Side-chain changes in an antibody against a bacterial EF-hand domain-containing protein

The target was an EF-hand domain-containing protein from Planctomycetia, possibly a single domain of it. The site was a helical surface mixing acidic, polar and hydrophobic side chains, and the binder was an antibody Fv.

Target sequence: MTTLAAPTTWVESIGALRLPSRSDRRLRELMDRNNEGRLSPDEREELESLVELSESMSLVRAEALRLLGRSPQ

Starting design: VH: EVQLVESGGGLVQPGGSLRLSCAASGFTFSSYYMHWVRQAPGKGLEWLGEIDPEDGSTDYADSVKGRFTISADTSKNTAYLQMNSLRAEDTAVYYCARNRGPFPLRYFAYWGQGTLVTVSS VL: DIQMTQSPSSLSASVGDRVTITCRASQDVDSLLAWYQQKPGKAPKLLIYSPGVLASGVPSRFSGSGSGTDFTLTISSLQPEDFATYYCQQYISLPLTFGQGTKVEIK

Modelled complex:
Amino acid sequence: MTTLAAPTTWVESIGALRLPSRSDRRLRELMDRNNEGRLSPDEREELESLVELSESMSLVRAEALRLLGRSPQ
Amino acid sequence: EVQLVESGGGLVQPGGSLRLSCAASGFTFSSYYMHWVRQAPGKGLEWLGEIDPEDGSTDYADSVKGRFTISADTSKNTAYLQMNSLRAEDTAVYYCARNRGPFPLRYFAYWGQGTLVTVSS
Amino acid sequence: DIQMTQSPSSLSASVGDRVTITCRASQDVDSLLAWYQQKPGKAPKLLIYSPGVLASGVPSRFSGSGSGTDFTLTISSLQPEDFATYYCQQYISLPLTFGQGTKVEIK
Repeated sequence: MTTLAAPTTWVESIGALRLPSRSDRRLRELMDRNNEGRLSPDEREELESLVELSESMSLVRAEALRLLGRSPQ
Repeated sequence: EVQLVESGGGLVQPGGSLRLSCAASGFTFSSYYMHWVRQAPGKGLEWLGEIDPEDGSTDYADSVKGRFTISADTSKNTAYLQMNSLRAEDTAVYYCARNRGPFPLRYFAYWGQGTLVTVSS
Repeated sequence: DIQMTQSPSSLSASVGDRVTITCRASQDVDSLLAWYQQKPGKAPKLLIYSPGVLASGVPSRFSGSGSGTDFTLTISSLQPEDFATYYCQQYISLPLTFGQGTKVEIK
């Protein structure tokens, strides 16, 4: 495994990554439509893209918080 | 159509070896992590390990590390599980599974039908 | 390793009942939790991920909720085809771990 040294403040900024509020709102709207059976094919693609982004950010955030000695919330 | 088909299960004596195959079709094989999951009769699911077919990197559960080896042949779109030093507690249905997407978010939208391995004297 | 504990281990219910299954992680798994349905002799089927997104083709009577360590699968009105065993699975870290399963049976 290869490791790199990084400034603490850089790792802190990664730990603070969140979806912008409008994107988060859109994700929740699409999740609600999905769960109600009202997604179009285009909306399904949009949902899957936003979920992947959100979950990928959660994985990266969790690792940054671990490196800082914090738990994910 | 994404399809995963396991084969190679059977009856084997304790201490023996067996190689399982997972033939994949309907997707770009090298782009997705492949996983092996087993289920002992009447029991729950146990993740065994994964392979990234692109570079051959693997990870294993502690319960099988050192005894089981996962490999992939991208020219045949096939993943393998080599099982050595088999024990009675390895008796299970063995599934191969694939992530939903190419980014390694590790939940499994696609599963094979499973192949039974029985380890008995 | 993150241990996943489901409750109850089994339950009996009638068609039309509301069923709730819980899953608790030994460590915070954020929102990175999936649910599977498995019928006898069949492979598991992905039901829910993230932890409230229904997989394609899954009926709207299924719902998932929770975050952190406590998660719930709910079936709002149980149907004959829903009698199965349900598993939760965390995907925040390796090794991937599943709950022990909850068997839903006909009363």

All structures and binding outcomes were computed, and none was measured. H: and L: mark heavy- and light-chain residues, numbered sequentially along each chain; residues without a prefix belong to the target. Each variant was built on and compared with the template, the best design up to that point.

The first variant changed H:tyrosine 107 to tryptophan and L:tyrosine 49 to serine. All told, it was predicted to bind more weakly and was discarded. In CDR-H3, the tryptophan packed against and hydrogen-bonded to Glu55, which the tyrosine had only grazed. The small framework serine, however, lost the packing on Val51, which may have outweighed that gain.

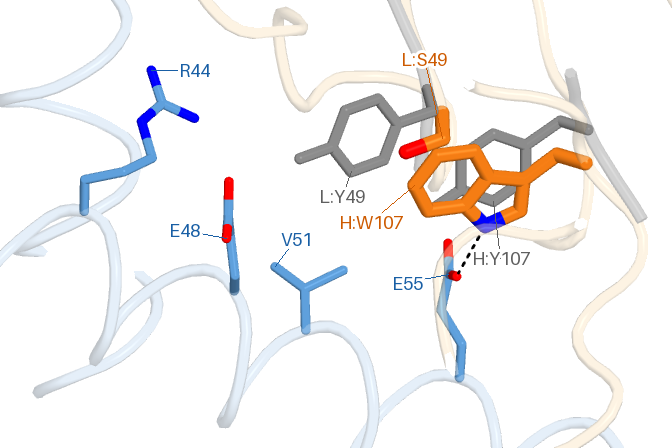
H:tyrosine 107 to tryptophan and L:tyrosine 49 to serine near Val51 and Glu55, with old side chains gray, new ones orange and target residues blue. These views use one predicted model apiece and draw its polar contacts as dashes; only those that persist from model to model count as bonds in the text.

Next, L:serine 31 to histidine and L:valine 53 to glutamate were examined. Predicted binding was greatly diminished, and neither was kept. The complex could not be modelled reliably, so any explanation is tentative. L:Ser31 had made little contact, but L:Val53 had rested on Met31, a hydrophobic neighbor ill suited to a carboxylate.

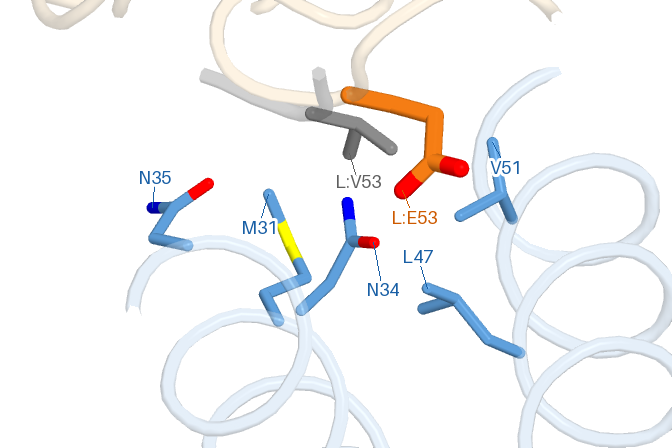
L:valine 53 to glutamate, with Met31, Leu47 and Val51.

The effect of H:phenylalanine 103 to tyrosine with L:serine 50 to histidine was stronger predicted binding, and this variant became the template. In CDR-L2, the serine had engaged only Glu55, whereas the larger histidine packed on Val51 and Glu55 and hydrogen-bonded to Ser54. In CDR-H3, the tyrosine kept contact with Ser56 but not Glu52, and H:Arg100 lost its salt bridge to Glu48. The histidine's wider reach was a plausible benefit, though it was not tested alone.

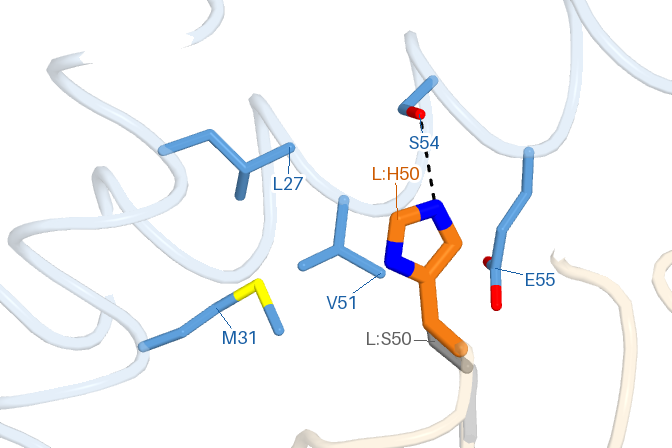
L:serine 50 to histidine, with Val51, Ser54 and Glu55.

Changing H:leucine 105 to isoleucine gave a variant predicted to bind more strongly, and it was carried forward. Both isomers packed on Glu52 and Glu55, while only leucine reached Leu59. Branching nearer the backbone may have suited the loop, but the contacts did not explain the gain.

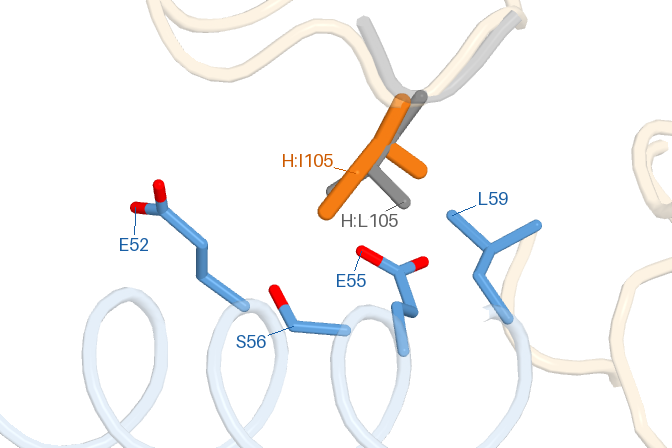
H:leucine 105 to isoleucine, with Glu52, Glu55 and Leu59.

H:tyrosine 107 to arginine was then examined with L:valine 53 to isoleucine. Modelled binding was enhanced, and both entered the template. Arginine replaced the tyrosine's hydrogen bond and packing at Glu55 with a salt bridge. Isoleucine, one carbon larger than valine, extended the contact from Met31 to Leu47 and Val51. H:Arg100 also paired with Glu52, and L:His50 moved its hydrogen bond from Ser54 to Glu55. Charge pairing and fuller hydrophobic packing could each have contributed.

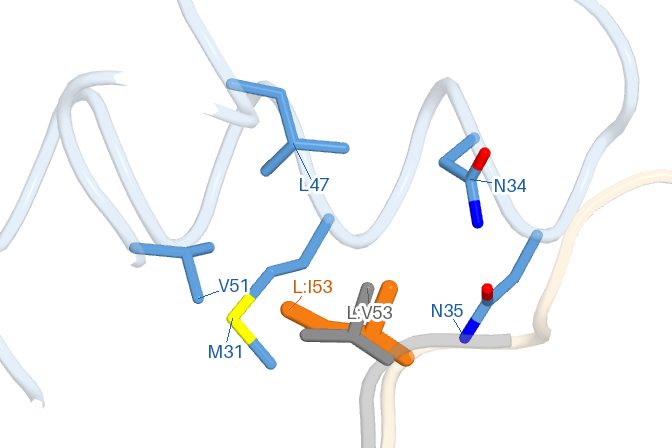
L:valine 53 to isoleucine, with Met31, Leu47 and Val51.

The result of L:proline 51 to tyrosine with L:isoleucine 92 to valine was tighter computed binding, and the template took both. The proline had made no lasting contact, but the tyrosine packed on Met31, whose sulfur-containing side chain is a good partner for aromatic rings. In CDR-L3, the shorter valine largely withdrew from Ala62, while L:Asp30 gained packing on Ser58. The changes could not be credited separately.

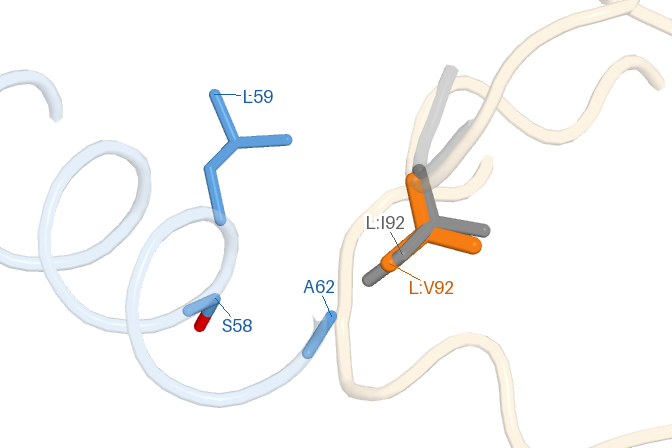
L:isoleucine 92 to valine, with Ser58, Leu59 and Ala62.

The variant combining L:aspartate 30 to glutamate and L:isoleucine 53 to arginine was predicted to bind far more weakly and was dropped. In CDR-L1, glutamate preserved the salt bridge to Arg61 but lost the packing on Ser58, holding it only by a backbone hydrogen bond. Arginine still lay against Met31 and Leu47, though it brought a charge to that hydrophobic patch. L:His50 also lost its Met31 contact and its hydrogen bond to Glu55, so the cost may have been spread across both loops.

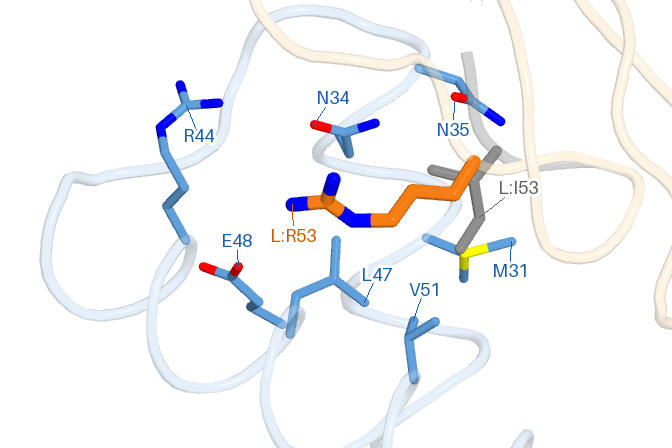
L:isoleucine 53 to arginine, with Met31, Leu47 and Val51.

H:proline 104 to valine and L:aspartate 30 to glutamine were examined together. Predicted binding was essentially unaffected, and the template stood. Proline and valine both only brushed Leu59. Glutamine replaced the Arg61 salt bridge with a hydrogen bond and kept a backbone hydrogen bond with Ser58, suggesting that a neutral polar group could serve here.

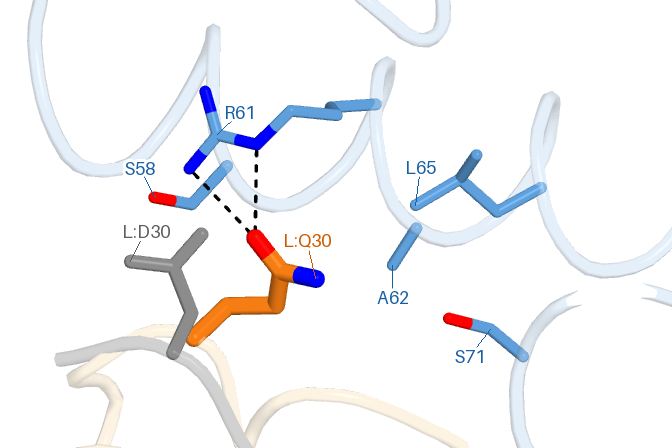
L:aspartate 30 to glutamine, with Ser58 and Arg61.

With L:glycine 52 to arginine, predicted binding was neither stronger nor weaker, and glycine stayed. The backbone hydrogen bond to Asn35 persisted, and arginine added packing on Met31 and a salt bridge to the target's Asp32. Meanwhile L:His50 and L:Tyr51 lost their hold on Met31, so the gains and losses seemed to cancel.

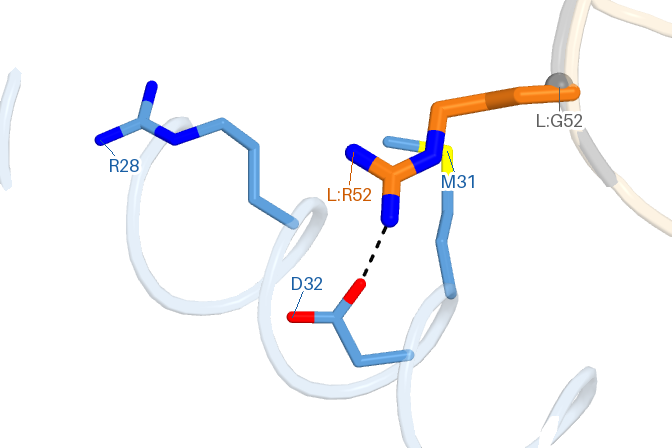
L:glycine 52 to arginine, with Arg28, Met31 and Asp32.

Changing H:arginine 107 to tyrosine and L:leucine 32 to phenylalanine gave a variant predicted to bind much more weakly, and it was set aside. The salt bridge from H:107 to Glu55 disappeared. In CDR-L1, leucine had packed on Glu55, Ser58 and Leu59; phenylalanine traded Leu59 for Ser54, and L:Asp30 lost Ser58. Either change could have been responsible.

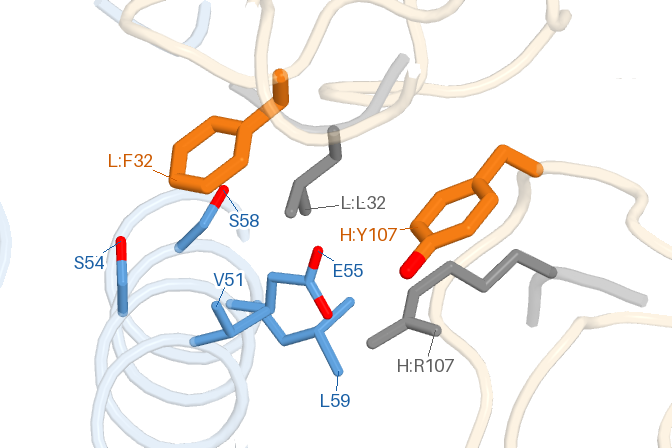
H:arginine 107 to tyrosine and L:leucine 32 to phenylalanine, with Ser54, Glu55, Ser58 and Leu59.

H:tyrosine 103 to aspartate was examined with H:isoleucine 105 to leucine. Computed binding was diminished, and neither was adopted. Aspartate gave up the packing on Ser56 and placed a negative charge near Glu52, where repulsion would be expected. Leucine exchanged Glu52 for Leu59 and undid an earlier favorable change, so both probably contributed.

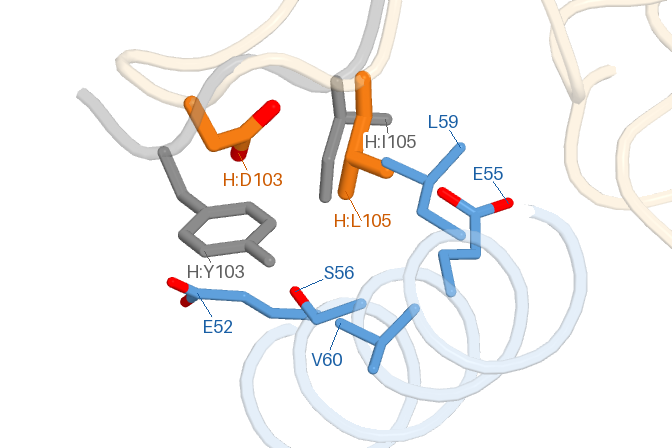
H:tyrosine 103 to aspartate and H:isoleucine 105 to leucine, with Glu52, Ser56 and Leu59.

The effect of H:tyrosine 103 to glycine with L:histidine 50 to tryptophan was weaker predicted binding, leaving the template as it was. Glycine had no side chain to lay on Ser56. Tryptophan added packing on Val51 and Ser54 but lacked the histidine's hydrogen bond to Glu55. The extra surface apparently did not repay these losses.

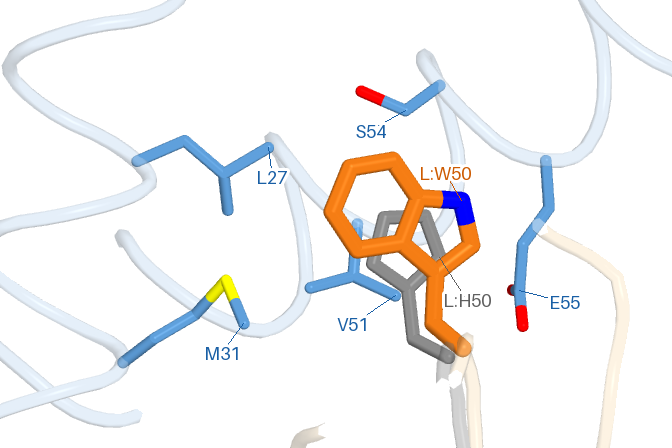
L:histidine 50 to tryptophan, with Met31, Val51, Ser54 and Glu55.

The L:leucine 32 to serine variant was predicted to bind about as well as the template and was not adopted. Serine gave up nearly all the leucine's packing, but H:Ile105 reached Leu59 and L:Val92 reached Ser58. These neighbors appeared to compensate for the smaller side chain.

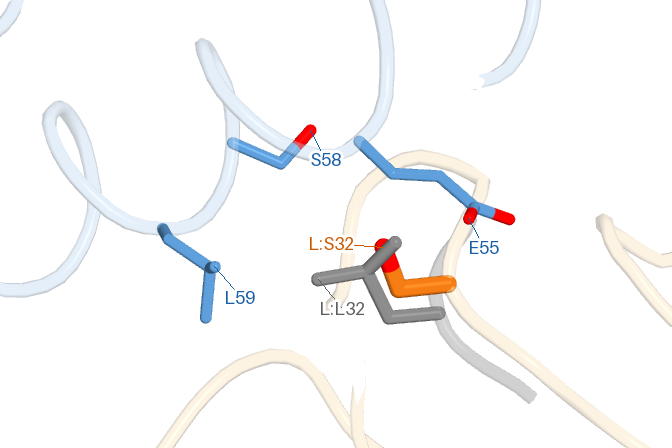
L:leucine 32 to serine, with Glu55, Ser58 and Leu59.

L:tyrosine 51 to arginine and L:glycine 52 to proline were examined as a pair. Predicted binding was sharply diminished, and both were discarded. Arginine left Met31 and formed a salt bridge with Asp24, but sat close to the like-charged Arg28. Proline kept the backbone hydrogen bond to Asn35, yet may have constrained the loop, since L:His50 lost its Met31 contact and its hydrogen bond to Glu55.

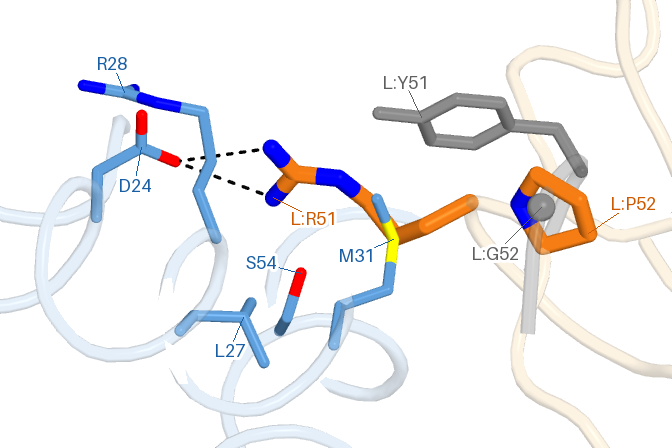
L:tyrosine 51 to arginine and L:glycine 52 to proline, with Asp24, Arg28 and Met31.

The effect of L:leucine 32 to phenylalanine alone was far weaker modelled binding, so leucine remained. The ring packed on Glu55 and Ser58 but missed Leu59, and L:Asp30 again lost its hydrogen bond and packing with Ser58. This change could therefore have accounted for the earlier double variant's loss. Because serine was tolerated, excess bulk was the probable cause.

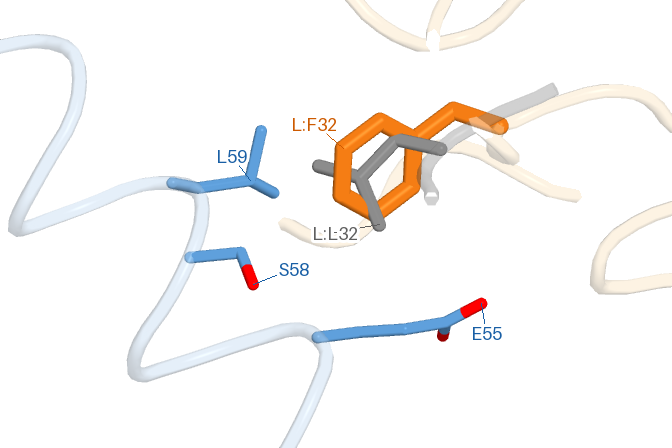
L:leucine 32 to phenylalanine, with Glu55, Ser58 and Leu59.

The best design carried H:Tyr103, H:Ile105, H:Arg107, L:His50, L:Tyr51, L:Ile53 and L:Val92. It was predicted to bind far more strongly than the starting design, with a confidently modelled interface.

Final design: VH: EVQLVESGGGLVQPGGSLRLSCAASGFTFSSYYMHWVRQAPGKGLEWLGEIDPEDGSTDYADSVKGRFTISADTSKNTAYLQMNSLRAEDTAVYYCARNRGPYPIRRFAYWGQGTLVTVSS VL: DIQMTQSPSSLSASVGDRVTITCRASQDVDSLLAWYQQKPGKAPKLLIYHYGILASGVPSRFSGSGSGTDFTLTISSLQPEDFATYYCQQYVSLPLTFGQGTKVEIK

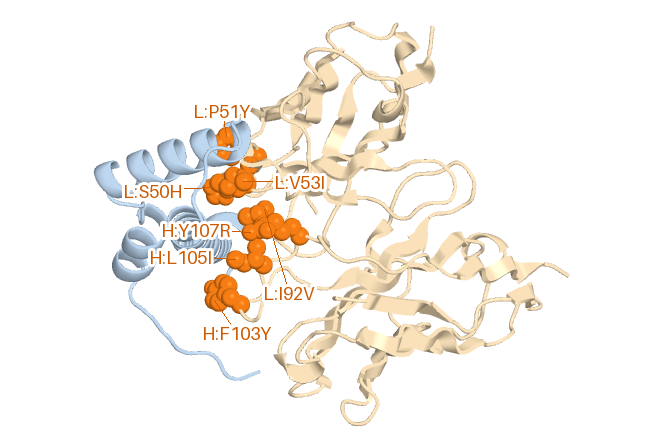
The final complex, with the target pale blue, the binder pale orange and side chains differing from the start as orange spheres.

The predictions favored positive charges and hydrogen-bond donors facing the target's glutamates. H:Arg100 paired with Glu48 and Glu52, L:Tyr49 bonded to Glu48, and H:Arg107, L:His50 and L:Tyr91 converged on Glu55. Beside them, the predictions favored isoleucine at H:105 and an aromatic ring at H:103 against Ser56. Met31 and Leu47 suited uncharged packing from L:Tyr51 and L:Ile53, while the backbone of L:Gly52 and L:Leu54 held Asn35, with the latter also bonding to Asn34. Arg61 accepted aspartate or glutamine at L:30.

The clearest feature to avoid was a bulky ring at L:32. Evidence from paired changes also argued against charges at L:51 or L:53, an acid at H:103, and shrinking H:103 or L:49. Added contacts brought no predicted gain when they came at the expense of existing ones on Met31.